Biochemist: A tryptophan sits in a helix at the site of interest on our target, a putative bacterial acetyltransferase.

The target sequence is: MKIRPYRETDTEALALLFTRAVHGLAGRDYDERQLKAWAPQPPDLDFWGTRLTTVRTLVAEENSEPVGFISYEQNGHIDLLYASPQSARQGVASALYRETEALLLSSGIRELFTEASTVARPFFESRGFQVTEEQRVELHGITFRRFGMRKVIAGHGE

The starting nanobody is: EVQLVESGGGLVQPGGSLRLSCTTSTSLFRFFSMGWYRQAPGKQRELVASISPYGSTNYADSMKGRFTISRDNARNTVFLEMNNLTTEDTAVYYCNALSTLFPGFPDNYWGQGTQVTVSS

This is the structural model for those sequences.
């Protein structure tokens, strides 16, 4: 598995990866109406091209195929983190997160923060994030829950 | 639904300055990444600058040091200060509002554009 910077030629593959991952959550915490709103099919490539190029994005690949990605901001904000449901390899999300945390720490960041879905919350908790806020956001008649989460990463790992 | 209104374009001499502004109609402005893009005739639309809901900025390399993006969340407005303009900066400048809500809709809105012309 190789982790590298995003390229514009990755946009469609990453949009499809995200869409498949989200729709793979059917029958868990989300109904089909929420999943369709969250990840429209087919994905809007203009949206994805804009979203992935205005932040920093790392791609995990195996055999020259994207198997996950993480997007983040240099202020410590974790934007998106997704792994392909079709990949049998475990630990793709963990590897992407560790690389991103290391990069941000080396640049002087002392606190990471994110807005996690209900499904993503346990992943971030296992990485030492704590919930600081529950948010309810309504858009287009659909309500979504998300959790503001933060982790202190001091310069010496505290 | 969401409307973006650009202003501040016009004709300016080389070496001059302009300040573009873009006001949005949405109460969800604080959840949008705001950006300025430009398109010259016969060219692809390109990023000039963007600013996240958290104030993090991103500039195209050719604009660093000459252009400054900022936002006023109280007035739902994003600004682009452009200094030391050259004829190569002549383009239509577009405001962009991109949703960063998660989970949420992939909302992506574009303004109609404002012309910037740099000519002696």
């Amino acid at each position: 598995m190789k982790i590298r910077p995003y390229r514009e030629t990755d946009t469609e593959a990453l949009a499809l990866l995200f869409t498949r991952a989200v729709h793979g959550l059917a029958g868990r915490d989300y109904d089909e109406r929420q999943l369709k709103a969250w990840a429209p099919q087919p994905p809007d490539l203009d949206f994805w091209g804009t979203r992935l190029t205005t932040v920093r994005t790392l791609v995990a690949e195996e055999n020259s195929e994207p198997v996950g990605f993480i997007s983040y901001e240099q202020n410590g904000h974790i934007d998106l983190l997704y792994a392909s449901p079709q990949s049998a390899r475990q630990g793709v999300a963990s590897a992407l997160y560790r690389e991103t945390e290391a990069l941000l720490l080396s640049s002087g960041i002392r606190e990471l923060f994110t807005e996690a879905s209900t499904v993503a919350r346990p992943f971030f908790e296992s990485r030492g994030f704590q919930v600081t806020e529950e948010q309810r956001v309504e858009l287009h008649g659909i309500t979504f829950r998300r959790f503001g989460m933060r982790k202190v990463i001091a310069g010496h790992g505290e | 639904e969401v409307q973006l209104v650009e202003s501040g374009g016009g004709l300016v001499q080389p070496g001059g300055s302009l300040r573009l502004s873009c006001t949005t109609s949405t109460s969800l402005f604080r959840f949008f990444s705001m950006g300025w893009y430009r398109q010259a005739p016969g060219k692809q639309r390109e990023l000039v600058a963007s600013i996240s809901p958290y104030g993090s900025t991103n500039y195209a390399d050719s604009m660093k040091g000459r252009f400054t993006i900022s936002r006023d969340n109280a007035r739902n407005t994003v600004f682009l200060e452009m200094n030391n303009l050259t004829t190569e900066d002549t383009a239509v400048y577009y405001c962009n509002a991109l949703s960063t809500l998660f989970p949420g809709f992939p909302d992506n809105y574009w303004g109609q554009g404002t012309q910037v012309t740099v000519s002696s």

How should I read the outcomes?

Structural biologist: Both the structures and the shifts in binding are computed, not measured. Numbering runs sequentially along each chain, with no antibody scheme, and every mutation is in the nanobody.

Biochemist: What do S50->D and S52->A in CDR2 do, together with F105->L in CDR3?

Structural biologist: They are predicted to be very harmful. Originally, S50 rests on target T54, S52 hydrogen-bonds to target E73, and F105 lies against target A37, L139 and H140. The mutant cannot be placed reliably, but alanine lacks the hydroxyl for that bond.

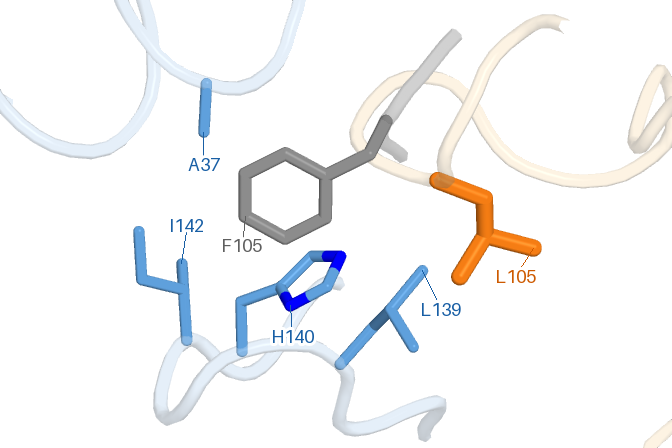
F105->L overlaid on the earlier pose near target A37, L139 and H140, with the old side chain gray, the new one orange and target residues blue. Each close-up shows one of several predicted models, with close polar atoms joined by dashes; the description keeps to bonds found in a majority of the models.

Biochemist: What about S56->K, L98->I and D107->N?

Structural biologist: That set is predicted to be very harmful too. S56 normally meets target E73, L98 covers target F47, T50 and R51, and D107 hydrogen-bonds to target H140. With no dependable new pose, the blame stays shared.

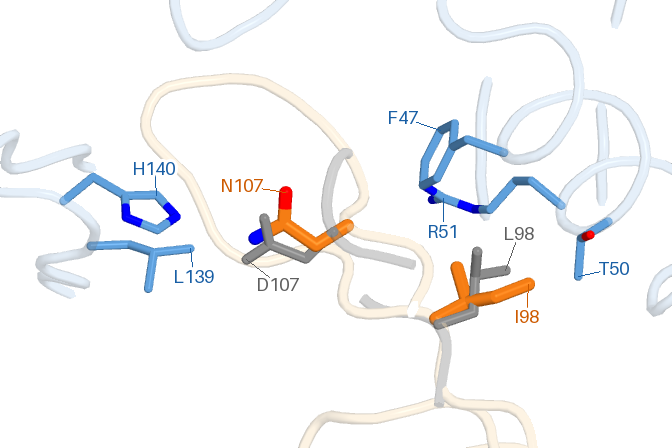
D107->N and L98->I on the earlier pose, beside target F47, R51 and H140.

Biochemist: And S52->K alone?

Structural biologist: It is predicted to be strongly harmful. Lysine might seem a good partner for the acidic target E73, but the docking becomes uncertain. Serine's short hydrogen bond probably leaves little room for a long side chain.

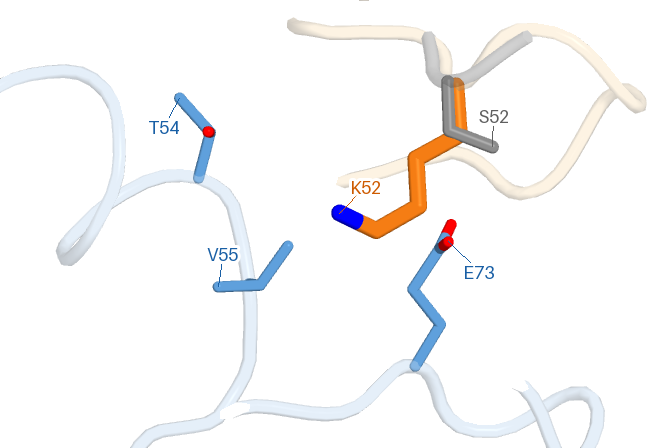
S52->K on the earlier pose, near target T54, V55 and E73.

Biochemist: How does L101->F in CDR3 fare?

Structural biologist: This mutation is predicted to be very harmful. Leucine leans on target V137, whereas the mutant has no trustworthy placement. A rigid ring may be too bulky here.

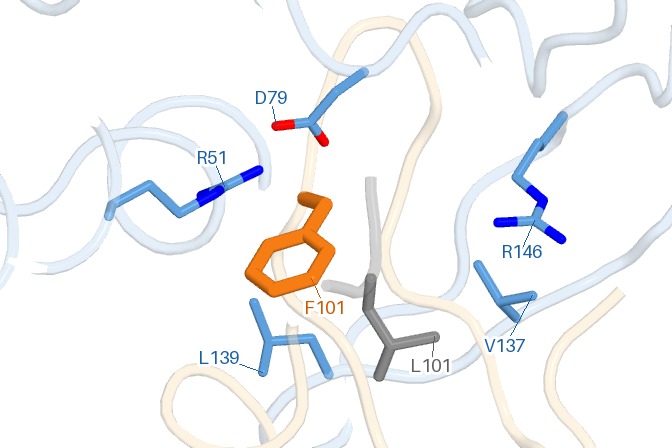
L101->F with target V137, L139 and R146.

Biochemist: Suppose we combine L28->M in CDR1 with Y54->M in CDR2?

Structural biologist: The pair is predicted to be severely harmful, and its pose is unresolved. L28 has no steady partner, but Y54 lies against target H77 and F113 and hydrogen-bonds to target E115. Losing its ring and hydroxyl is the likelier cause.

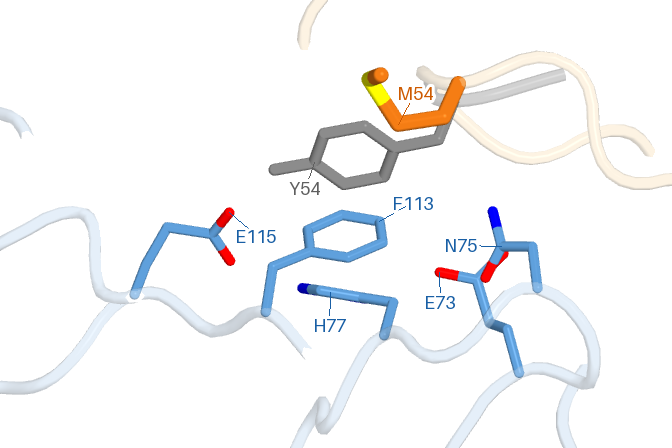
Y54->M on the earlier pose, beside target H77, F113 and E115.

Biochemist: What happens with F102->I in CDR3?

Structural biologist: It is predicted to be very helpful, giving the best design so far. Phenylalanine contacts target W38 and S117, while isoleucine settles against the hydrophobic target A37, L139 and F144. Nearby, the binder's G104 gains a backbone-to-backbone hydrogen bond with target W38, and target R51 gains contact with T100 and a bond to the P103 backbone, though F105 leaves target L139. The smaller, branched side chain seems to let the loop seat better.

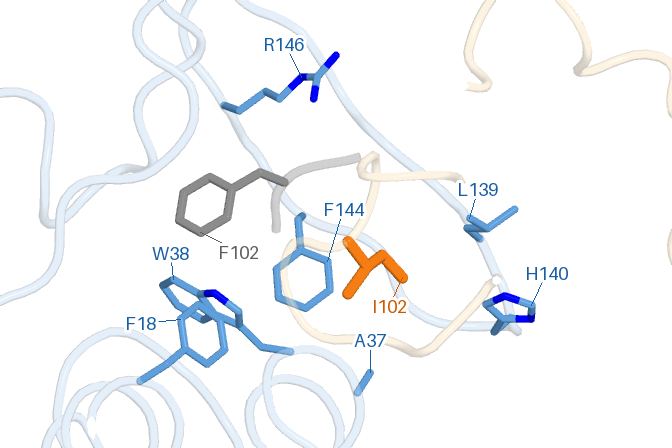
F102->I among target A37, W38, L139 and F144.

Biochemist: Keeping I102, what do S52->V and G104->V do?

Structural biologist: They are predicted to be very harmful, with no clear binding arrangement. Valine cannot replace serine's hydrogen bond to target E73, and it may crowd the backbone where G104 bonds to target W38.

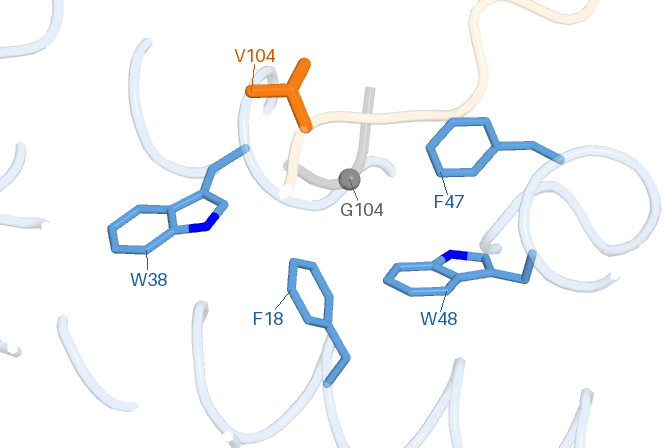
G104->V on the earlier pose, near target F18, W38 and F47.

Biochemist: How about S33->A, S99->N and N108->S?

Structural biologist: Together they are predicted to be strongly harmful. Position 33 loses a faint touch on target T54, and position 99 still grazes target F47 and L139. Shortening N108 removes its hydrogen bond to target D46 and its contact with F47, and the binder's framework residues R45 and W110 also let go of D46. Those losses plausibly outweigh gains at binder positions 101 to 103.

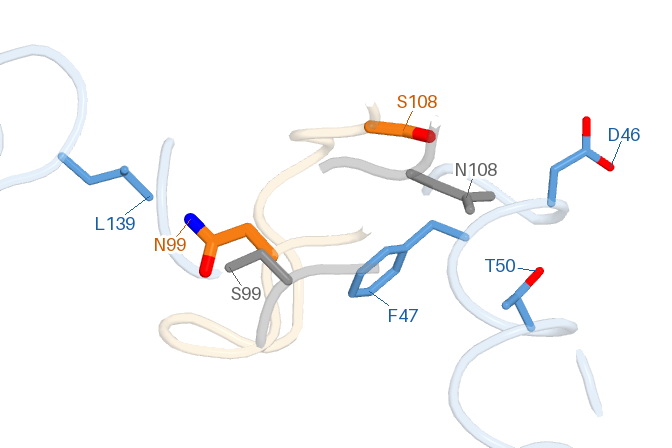
N108->S and S99->N with target D46, F47 and L139.

Biochemist: And L28->G, G104->E and P106->T?

Structural biologist: This mutant is predicted to be very harmful. Beforehand, L28 brushes target L139, G104 bonds to target W38, and P106 sits on target D44 and F47. The new pose is unreliable, but a charge beside aromatic residues or a loop loosened without proline could be costly.

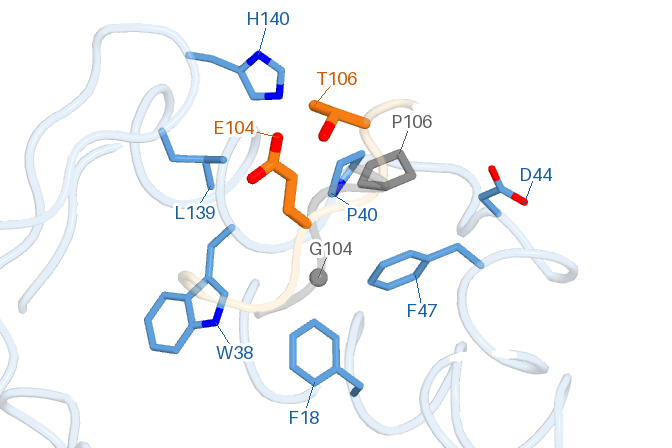
G104->E and P106->T near target W38, D44 and F47.

Biochemist: What does Y54->L do by itself?

Structural biologist: It is predicted to be severely harmful, leaving no convincing pose. Leucine offers neither a flat ring for target H77 and F113 nor a hydroxyl for target E115, so hydrophobicity alone appears insufficient.

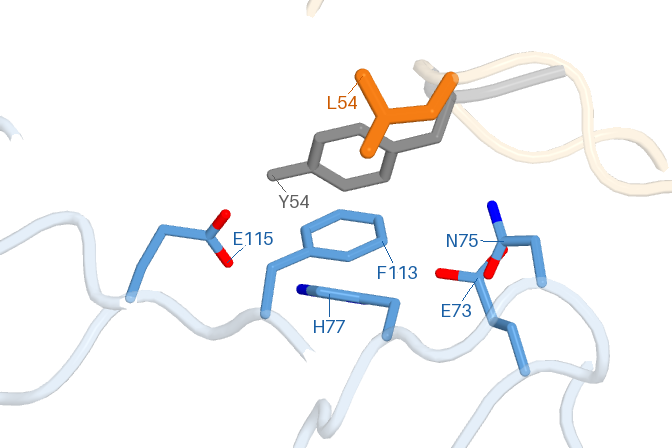
Y54->L on the earlier pose, beside target H77, F113 and E115.

Biochemist: What if S99->N comes with D107->E?

Structural biologist: That is predicted to be harmless, about level with the best design so far, and is not carried forward. Glutamate keeps the hydrogen bond to target H140 and reaches target L139, while N99 adds a light touch on target R51. Gains and losses elsewhere seem to cancel.

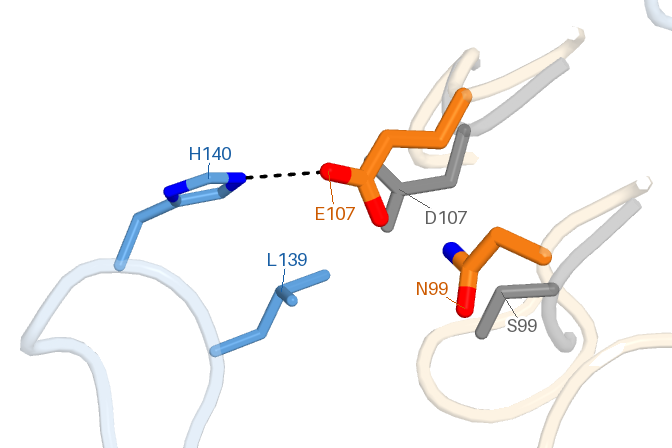
D107->E and S99->N with target L139 and H140.

Biochemist: How do S56->G, T57->I and L101->A turn out?

Structural biologist: They are predicted to be helpful, and all three are kept. Direct contacts actually lighten: position 56 eases off target E73, position 101 eases off target L139, and position 57 has no steady partner either way. However, L28 now presses on target L139, and the Y54 backbone bonds to target N75, while Y54 trades its bond to target E115 for packing. Smaller side chains may let their neighbours settle, but no single mutation can take the credit.

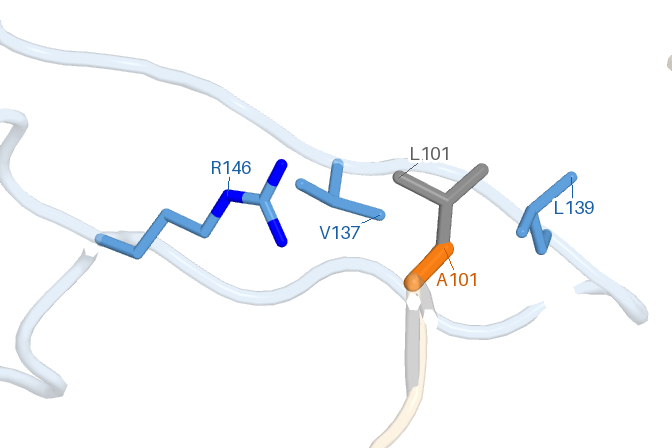
L101->A beside target V137, L139 and R146.

Biochemist: On that background, what about Y54->F and I102->F?

Structural biologist: The combination is predicted to be very harmful and cannot be positioned with confidence. It removes the tyrosine hydroxyl and replaces the isoleucine fitted against target A37, L139 and F144. Undoing the earlier gain at 102 could suffice, so the hydroxyl's value remains open.

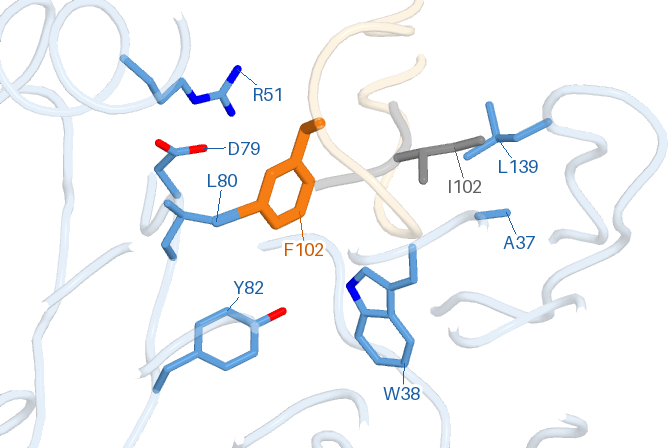
I102->F near target A37, W38 and L139.

Biochemist: And R30->S in CDR1 with S99->N?

Structural biologist: This pair is predicted to be helpful and joins the best design so far. Position 30 has no steady target contact before or after, and N99 only adds a graze of target R51. Y54 gains a hydrogen bond to target R146, and P103 meets target L80 while losing its bond to R51. These contacts do not clearly explain the gain.

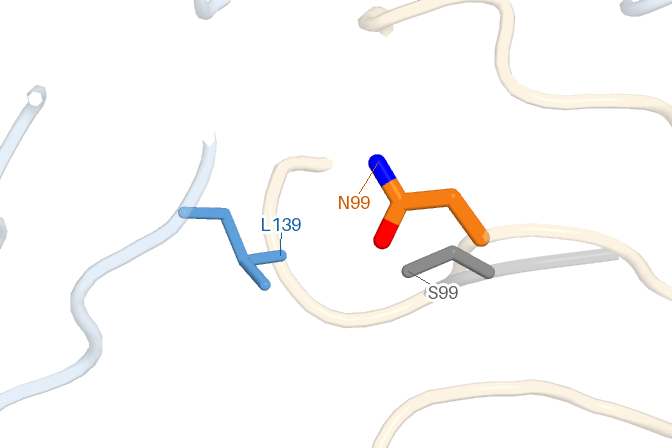
S99->N beside target L139.

Biochemist: From there, what do T100->W and P103->I do?

Structural biologist: They are predicted to be strongly harmful. Tryptophan keeps threonine's contact with target R51 and adds target T54, V55 and D79. But position 103 exchanges target F18 and L80 for F144, and the binder's I102 loses target L139 and F144. The added surface apparently cannot repay a disturbed loop.

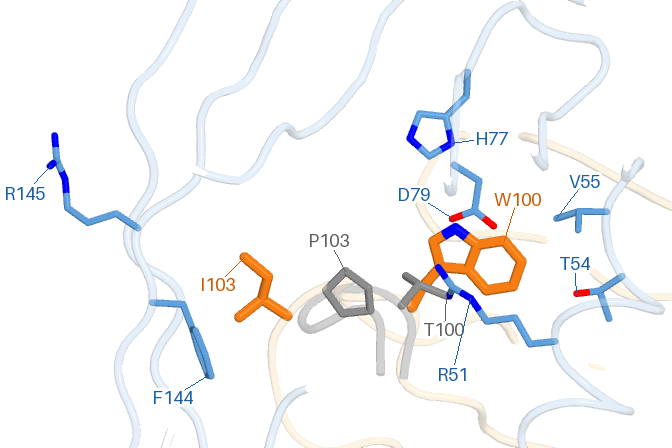
P103->I and T100->W near target R51, D79 and F144, with the old binder laid onto the new pose.

Biochemist: What about F105->Y with D107->G?

Structural biologist: That mutant is predicted to be harmful, though less severely. Tyrosine gains a hydrogen bond to target H140 as glycine gives up aspartate's bond to it. Y105 also reaches target L139, but the binder's L28 and F31 lose it, which may make this a poor exchange.

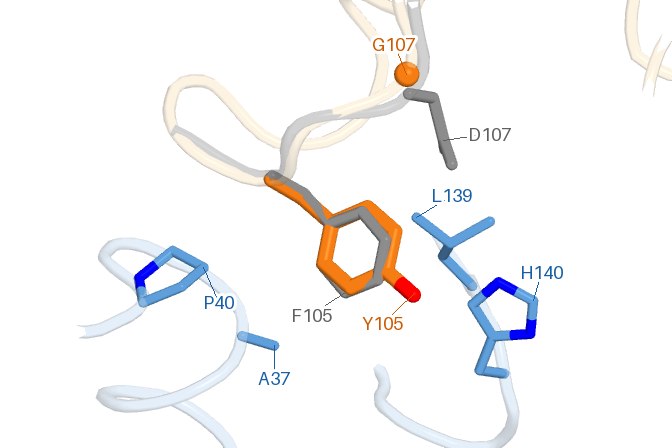
F105->Y and D107->G with target A37, L139 and H140.

Biochemist: How do F31->A, S52->Y and G104->Y fare?

Structural biologist: They are predicted to be very harmful, and no credible pose emerges. Alanine removes the ring covering target V137 and L139, while the tyrosines probably crowd the places where S52 bonds to target E73 and G104 to target W38.

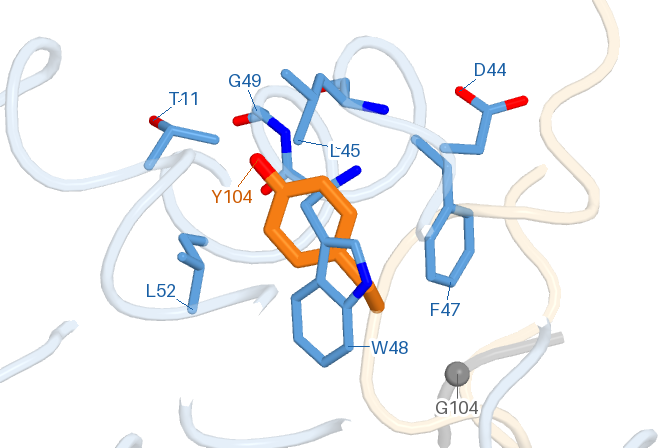
G104->Y on the earlier pose, near target D44, F47 and W48.

Biochemist: And G104->R with P106->L?

Structural biologist: These are predicted to be very harmful as well. Arginine lies against target W38 but loses glycine's backbone bond to it, and position 106 shifts from target D44 to P40 while keeping F47. Side-chain contact seems a poor substitute for the loop shape that glycine and proline allow.

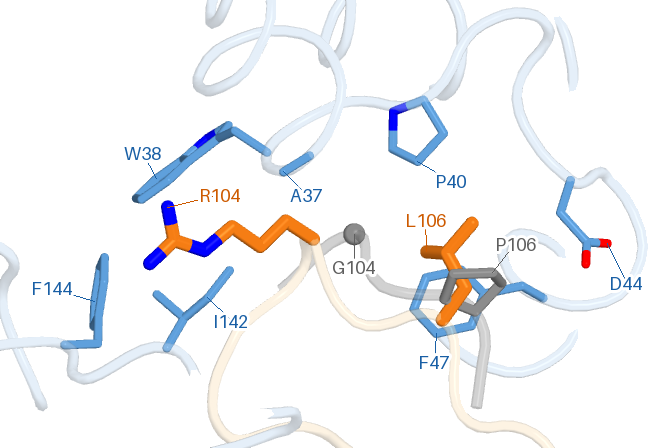
G104->R and P106->L near target W38, P40 and F47.

Biochemist: Which design comes out best overall?

Structural biologist: The one carrying R30->S, S56->G, T57->I, S99->N, L101->A and F102->I. Its interface is confidently modelled, and it is predicted to bind far better than the start.

Its sequence is: EVQLVESGGGLVQPGGSLRLSCTTSTSLFSFFSMGWYRQAPGKQRELVASISPYGGINYADSMKGRFTISRDNARNTVFLEMNNLTTEDTAVYYCNALNTAIPGFPDNYWGQGTQVTVSS

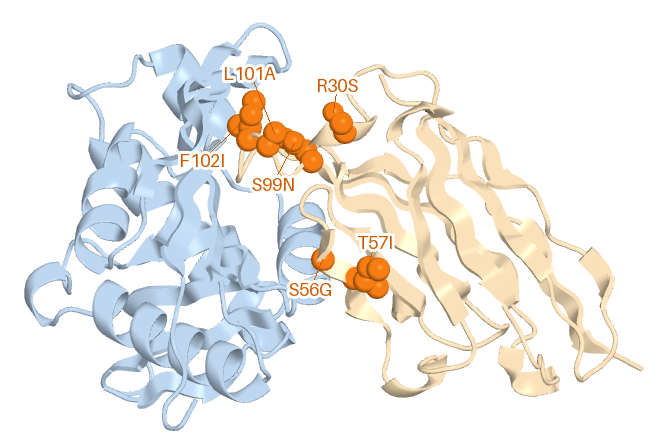
The final complex, with the target pale blue, the binder pale orange and side chains that differ from the start as orange spheres.

Biochemist: So what does this target want from a binder?

Structural biologist: The predictions favor a compact, hydrophobic CDR3 tip: I102 against target L139 and F144, P103 against target F18, W38 and L80, and G104 bonding to the W38 backbone. Around it, they favor keeping L98, P106 and N108 on target F47, F105 and an acidic residue at 107 by target H140, and L28 and F31 on target L139. In CDR2, they favor a small hydrogen-bonding serine at 52 for target E73, and tyrosine at 54 for target H77, E115 and R146.

They disfavor bulk at binder positions 52, 101 and 104, phenylalanine at 102, an aliphatic residue at 54, and replacing the CDR3 prolines. The evidence is firmest at 52, 54, 101 and 102, where single mutations isolate the effect; the rest is inferred from combined mutations and modelled contacts.